The target is the C-type lectin domain of a Xenopus laevis homolog of C-type lectin domain family 3 member A, and the binder is a 118-residue nanobody.

Target sequence: IHKKCYLSFEETKHFHEANEDCIAKGGTLAIPRDSEENNALRDYGKKSLHGSGEFWLGINDMVNEGKFVDVNGVAITYFNWERIPKGGKRKNCALLNQASQGKWVDEVCRSLKKYICE

Starting nanobody: QVQLQESGGGLVQAGGSLRLSCAASAADITFRYMGWYRQAPGKERAAAAAASLNGQTWAADSVKGRFTISRDNAKNTVYLQMNSLKPEDTAVYYCAAVALDPDGPEYWGQGTQVTVSS

Computed backbone of the complex, before any changes:
């Protein structure tokens, strides 16, 4: 049973700013830990963000390219990549993509994207 | 140039195992990720598993727990140990490698057929 509460935001922010906003509100950017949580987050985002687009996940490899961690710096073990990340130093942050039914894509962390706090 | 040489495919009974290998022939390129896609008949090509240069690995939900990916950086080789094979694992398995350079190309093998009989 997944007992996460989500808040979604239509305003777009850079990854770090979105996570800081979530922290200010008592949470963090959403981090799906398994497929059930990923689907719940996907479904919440579809409803609350009007059914389209991409939103930030609390997941990045900014410190160590190719080693993805959550916003607390803890290595993650669940992944739902649409494709093997092409990445590079510029695409170090993860988005959940509604168009691919909740698969993840990598993106430049300074891109402006919607977000969901958990 | 870079060529990815796949090996280890073939015909196997359900419940059996195969080990796929993919070696890159070019000596001067470092790969951020090496991994495997698969394409079942009538389906789109999908990422199955990948290993980063830094040792992080992941596998798609459909194969998690049954497939194990490993990588030998000294040999520029990636391995996919496929256990508990099912008829739905029947597909052409493509090796893919992502260059370290963020603007560099993705490289693809020619594919190796894996057929799992019931």
């Amino acid at each position: 049973i997944h007992k996460k509460c989500y808040l979604s935001f239509e305003e777009t922010k850079h990854f770090h700013e979105a996570n800081e906003d979530c922290i200010a509100k008592g949470g963090t950017l959403a981090i799906p830990r398994d497929s059930e949580e990923n689907n719940a987050l996907r479904d919440y985002g579809k409803k609350s963000l009007h059914g389209s687009g991409e939103f930030w996940l609390g997941i990045n490899d900014m410190v160590n390219e190719g080693k993805f961690v959550d916003v607390n710096g803890v290595a993650i073990t669940y992944f739902n990549w649409e494709r093997i990340p092409k990445g590079g130093k510029r695409k170090n942050c993860a988005l959940l993509n509604q168009a691919s039914q909740g698969k993840w894509v990598d993106e430049v962390c300074r891109s402006l994207k919607k977000y969901i706090c958990e | 140039q870079v060529q990815l040489q796949e090996s280890g495919g073939g015909l196997v009974q359900a419940g059996g195992s195969l080990r796929l290998s993919c070696a890159a022939s070019a000596a001067d390129i470092t790969f951020r990720y090496m991994g495997w896609y698969r394409q079942a008949p009538g389906k789109e090509r999908a990422a199955a598993a990948a290993a980063s240069l830094n040792g992080q690995t992941w596998a798609a939900d459909s194969v998690k727990g049954r497939f194990t990916i490993s990588r030998d950086n000294a040999k520029n080789t990636v391995y996919l140990q496929m256990n508990s094979l099912k008829p739905e694992d029947t597909a052409v398995y493509y090796c893919a490698a992502v260059a370290l350079d963020p603007d560099g190309p993705e490289y693809w093998g020619q594919g190796t057929q894996v057929t799992v009989s019931s």

Residues are numbered sequentially along each chain, not by an antibody scheme. All structures and outcomes here come from computation, and none from experiment.

The starting design sits mainly on target loops. The nanobody's Y33, Y37, A50 and W58 gather around target I84, with Y33 also reaching G66 and P85, and W58 lying against F79 and W81. In CDR2, S52, N54 and Q56 hydrogen-bond to the target backbone at G66, E65 and F68, respectively. R32 in CDR1 forms a salt bridge with target E65 and a hydrogen bond to the backbone of K86. From CDR3, V98 rests on target K86 and P102 on G88.

## Variant 1: L53->I/N54->Q

With L53->I/N54->Q in CDR2, the modelled interface improves. L53 has no stable contact, and I53 only brushes target E65. N54 hydrogen-bonds to the backbone of target E65, whereas the longer Q54 lies against G66 and K67. The binder's R32 also gains contact with target G87. Glutamine's extra reach may suit this loop, but neither substitution is tested alone. Both enter the running best.

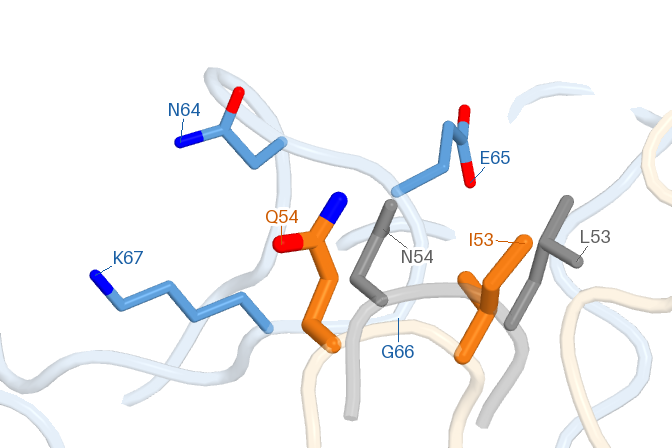
N54->Q and L53->I beside target N64, E65, G66 and K67, with old side chains in gray, new ones in orange and target residues in blue. Throughout, dashed lines are the polar contacts of just the one model drawn; the text goes by what most predictions agree on, which may be fewer bonds.

## Variant 2: G35->A

G35->A makes the modelled interface deteriorate sharply against the running best. G35, in CDR1, just grazes target I84, and with alanine there the nanobody has no reliable placement. Even a methyl group may crowd the space that I84 occupies. Glycine stays.

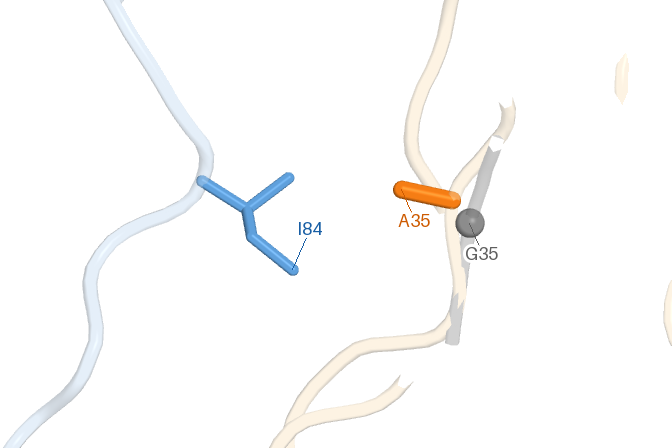
G35->A beside target I84.

## Variant 3: A50->L/P102->F

The pair A50->L/P102->F brings a large deterioration in the modelled interface. In the running best, A50 in CDR2 touches target I84 and P102 in CDR3 touches G88, but the variant's position is too uncertain to assign contacts. Both replacements add bulk at existing contacts, and either could be responsible. Neither is kept.

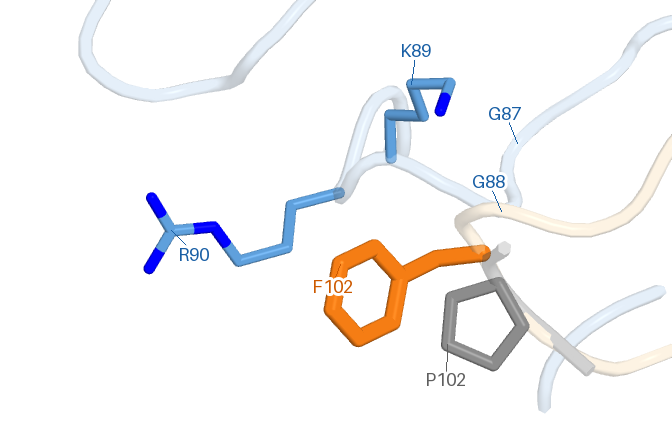
P102->F laid onto the earlier design's pose, near target G87, G88, K89 and R90.

## Variant 4: A50->V/W58->H

Under A50->V/W58->H, the modelled interface deteriorates badly. The binder's A50 and W58 both meet target I84, and W58 also covers F79 and W81. No dependable binding arrangement emerges for the variant. Valine may crowd I84, while the smaller, more polar histidine may cover the aromatic patch poorly. The effects cannot be separated, and both are dropped.

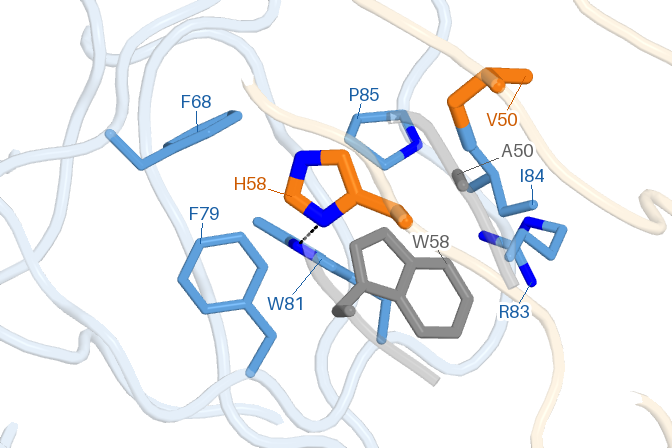
W58->H and A50->V with target F68, F79, W81, R83, I84 and P85.

## Variant 5: Y33->W

After Y33->W in CDR1, the modelled interface deteriorates steeply. Tyrosine fits against target G66, I84 and P85, whereas the tryptophan variant finds no settled position. The larger ring may be hard to accommodate in this design, though there are no contacts to confirm that. The running best keeps Y33.

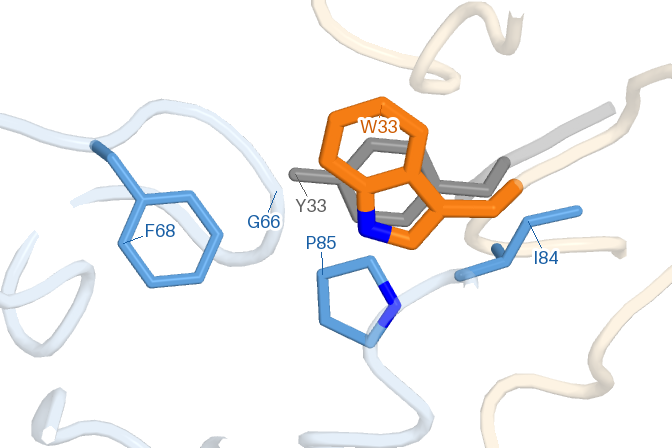
Y33->W among target G66, F68, I84 and P85.

## Variant 6: P102->E

P102->E leaves the modelled interface essentially unchanged. Where proline simply rests on target G88, glutamate makes a backbone-to-backbone hydrogen bond with it, and lies against target R90 in a salt bridge. The binder's R32 adds a hydrogen bond to the backbone of target K91. An acid suits this basic loop, but the cost of shedding water and losing proline's rigidity may offset the new contacts. It is not adopted here.

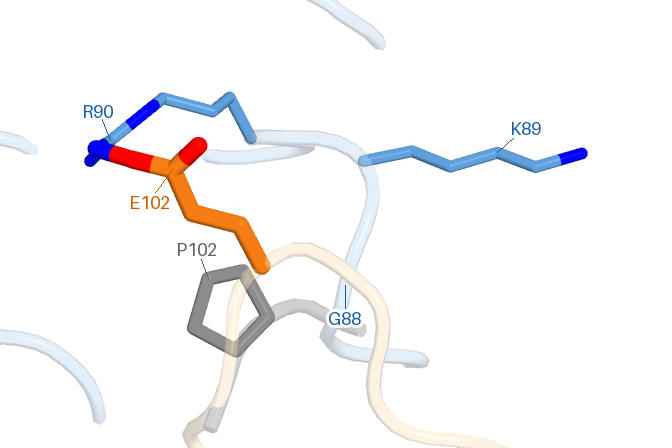
P102->E beside target G88, K89 and R90.

## Variant 7: A50->R

A large deterioration of the modelled interface follows A50->R. Alanine offers target I84 a small nonpolar surface, while arginine brings a long, charged side chain and leaves the complex without a trustworthy arrangement. Every enlargement tried at position 50 has fared badly, suggesting limited room, although only this one is tested alone. A50 remains.

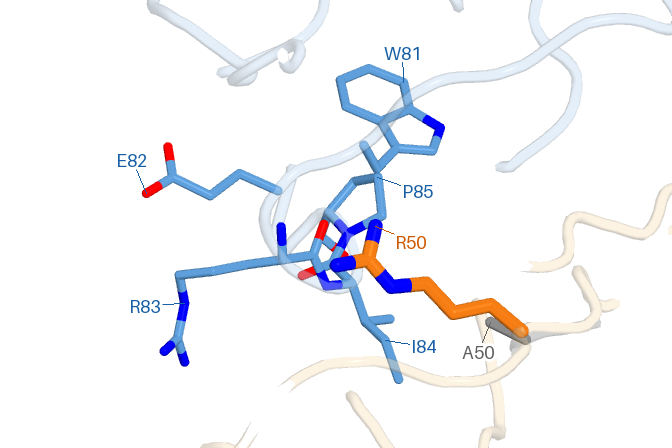
A50->R laid onto the earlier design's pose, near target W81, E82, R83, I84 and P85.

## Variant 8: Y33->P

With Y33->P, the modelled interface deteriorates severely. The binder gives up the aromatic ring that meets target G66, I84 and P85, and its placement becomes uncertain. Proline probably cannot span that surface, and it may also distort the CDR1 backbone. The substitution is discarded.

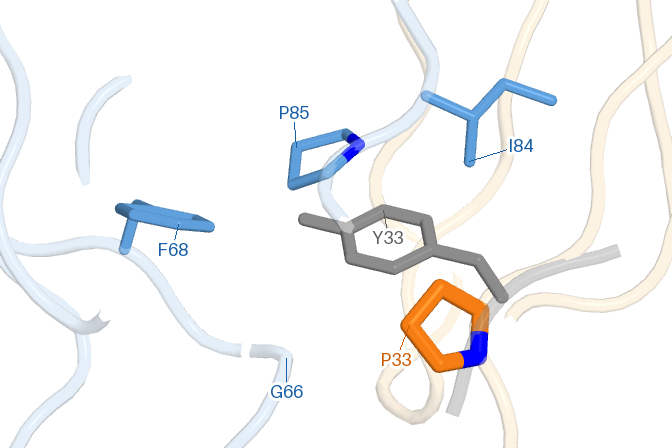
Y33->P laid onto the earlier design's pose, near target G66, F68, I84 and P85.

## Variant 9: W58->M

W58->M also causes the modelled interface to deteriorate greatly. Tryptophan spreads across target F79, W81 and I84, but with methionine no clear docking position emerges. Methionine is hydrophobic too, so the result suggests a need for a broad, rigid ring, consistent with the variant carrying H58. W58 is retained.

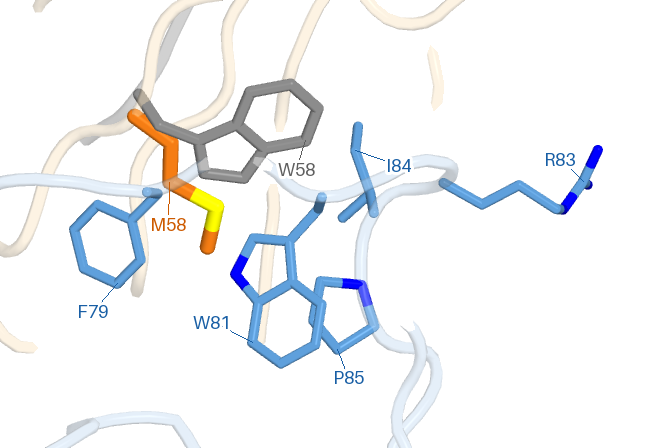
W58->M facing target F79, W81, R83, I84 and P85.

## Variant 10: S52->G

The modelled interface deteriorates heavily with S52->G. Serine in CDR2 sits against target G66 and hydrogen-bonds to its backbone. Glycine has no side chain to offer, and the variant cannot be placed reliably. The small hydroxyl probably helps fix CDR2 against this loop, so S52 stays.

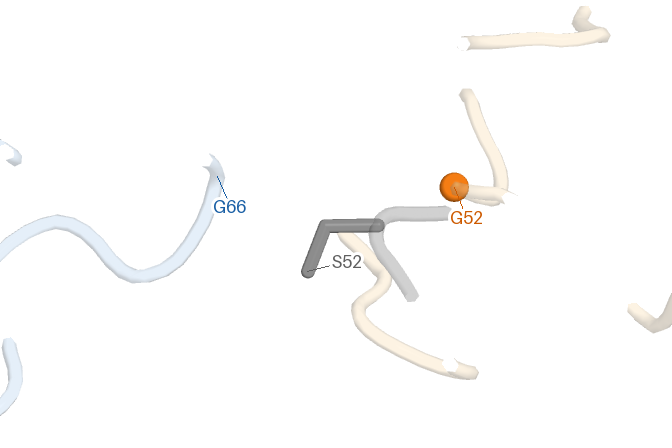
S52->G beside target G66.

## Variant 11: D28->T/P102->E

When D28->T/P102->E is applied, the modelled interface improves. Position 28 in CDR1 has no persistent target contact as either residue. E102 lies along target K89 and R90, where proline touched G88, and the binder's R32 shifts its hydrogen bond from the backbone of target K86 to that of G87.

P102->E alone made no appreciable difference on the same running best, so D28->T seems to matter, by itself or in combination. It may act through CDR1 shape or overall charge, but the contacts do not say. Both substitutions carry forward.

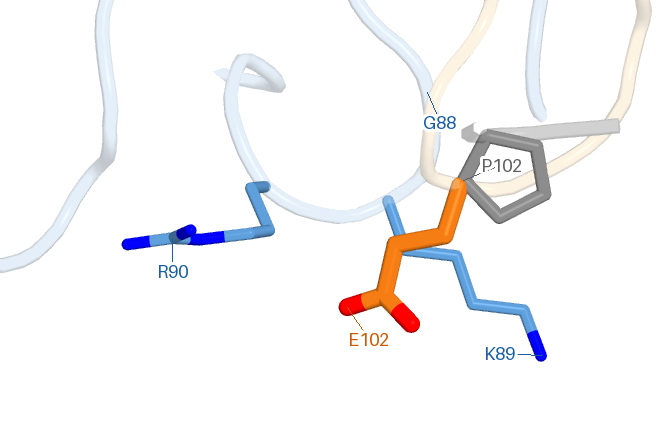
P102->E with target G88, K89 and R90.

## Variant 12: Y33->W

Y33->W is tried again, now alongside T28 and E102, and the modelled interface improves. In this background the binder's tyrosine meets target F68, I84 and P85, and tryptophan meets the same residues, perhaps covering them more fully.

The same substitution was very unfavorable in variant 5, where tyrosine touched target G66 rather than F68. The intervening substitutions may have shifted the fit enough to admit a larger ring, so the benefit appears to depend on context. W33 joins the running best.

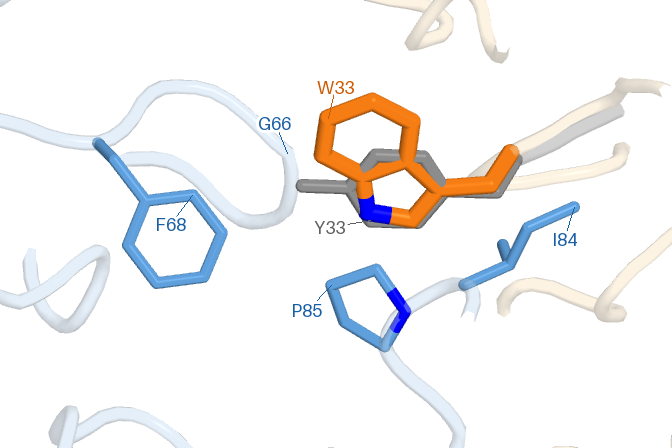
Y33->W with target G66, F68, I84 and P85.

## Variant 13: E106->G

E106->G in CDR3 sends the modelled interface into a steep deterioration. The binder's glutamate lies against target K86 and forms a salt bridge with it, and the glycine variant has no well-defined position. Loss of the charge pair is a plausible cause, as is a more flexible CDR3. E106 is kept.

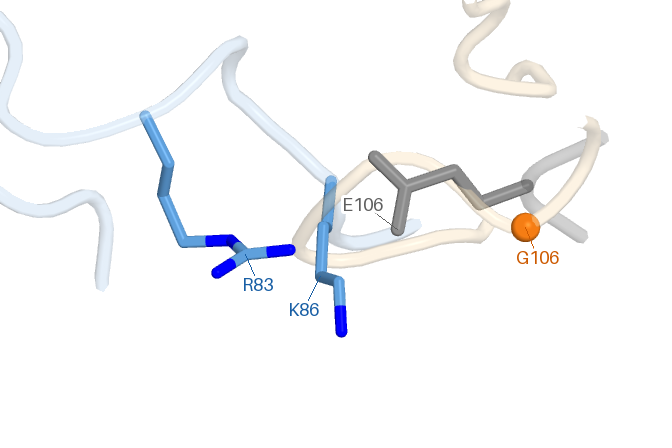
E106->G laid onto the earlier design's pose, near target R83 and K86.

## Variant 14: G35->W/S52->G

Combining G35->W/S52->G makes the modelled interface deteriorate drastically, and the nanobody's placement is again unreliable. Tryptophan adds a large ring where G35 only skims target I84, while glycine removes the hydrogen bond from S52 to target G66. Both S52->G and the much smaller G35->A were damaging alone, so either change could suffice. Neither carries forward.

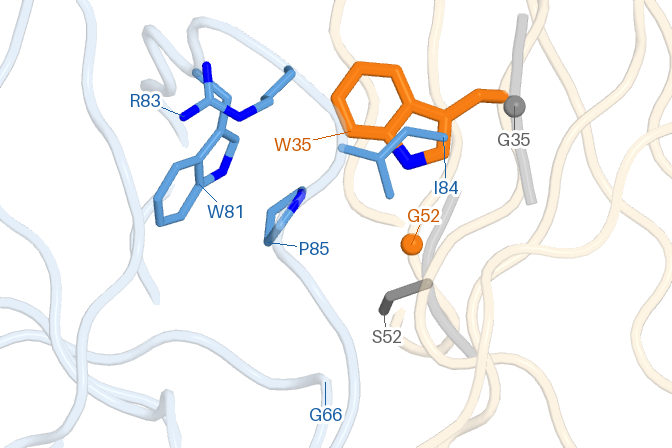
G35->W and S52->G with target G66, W81, R83, I84 and P85.

## Variant 15: V98->F

For V98->F in CDR3, the modelled interface deteriorates greatly. Phenylalanine rests on target K86, as valine does. The binder's W33 even gains a hydrogen bond to the backbone of target P85, and E102 forms a salt bridge with target R90. These contacts do not explain the loss, though the bulky ring could strain the surrounding fit. V98 stays.

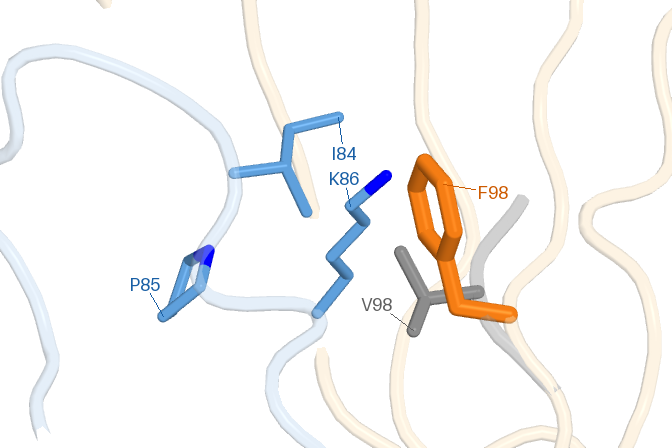
V98->F beside target I84, P85 and K86.

## Variant 16: P105->T

With P105->T in CDR3, the modelled interface improves. Neither proline nor threonine holds a lasting contact with the target, but the binder's R32 gains a hydrogen bond to the backbone of target K91. The effect is presumably indirect, perhaps because removing proline lets CDR3 settle differently. T105 is kept.

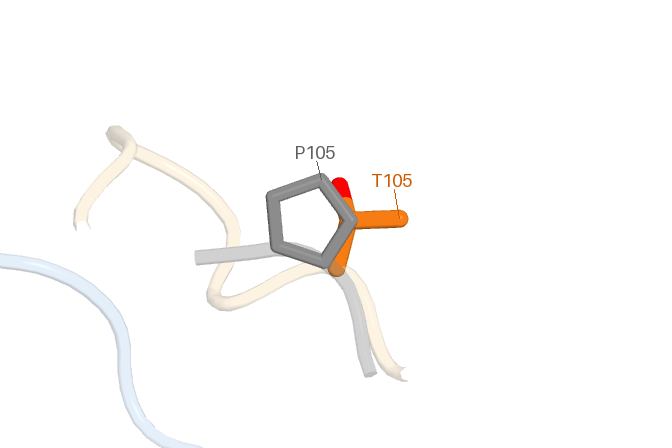
P105->T, with no target residue close enough to be drawn.

## The resulting design

Variant 16 is the overall best, carrying D28->T/Y33->W/L53->I/N54->Q/P102->E/P105->T. Its modelled interface is greatly improved over the start and is predicted with confidence.

Final nanobody: QVQLQESGGGLVQAGGSLRLSCAASAATITFRWMGWYRQAPGKERAAAAAASIQGQTWAADSVKGRFTISRDNAKNTVYLQMNSLKPEDTAVYYCAAVALDEDGTEYWGQGTQVTVSS

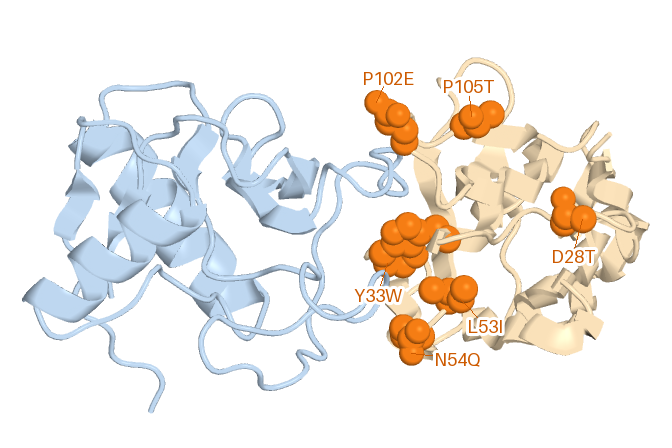
The whole final complex, with the target in pale blue, the binder in pale orange and side chains that differ from the start as orange spheres.

## What this target wants

The predictions favor a close nonpolar fit around target I84 and its neighbors F68, F79, W81 and P85. On the binder, that means broad aromatic rings at 33 and 58, Y37 hydrogen-bonding to the backbone of I84, and very small residues at 35 and 50. Tryptophan is favored at 33 only in the background containing T28 and E102.

Along the target loop from N64 to F68, they favor neutral polar side chains. The binder's S52 hydrogen-bonds to the backbone of G66, Q54 to N64, and Q56 to the backbone of F68 and also I76.

Complementary charges complete the modelled interface. The binder's R32 pairs with target D61, E65 and D106, while its E106 pairs with target K86. Its E102 pairs with target R90, although that substitution brought no gain alone. Elsewhere in CDR3, compact V98 rests on target K86, L100 touches E65 and K89, and D101 bonds to K89 backbone to backbone.

The predictions argue against enlarging binder positions 35, 50 or 98, giving up the large rings at 33 or 58, or cutting S52 or E106 back to glycine. They also favor threonine at 105, and at 28 when paired with E102, so positions without direct target contact deserve attention too.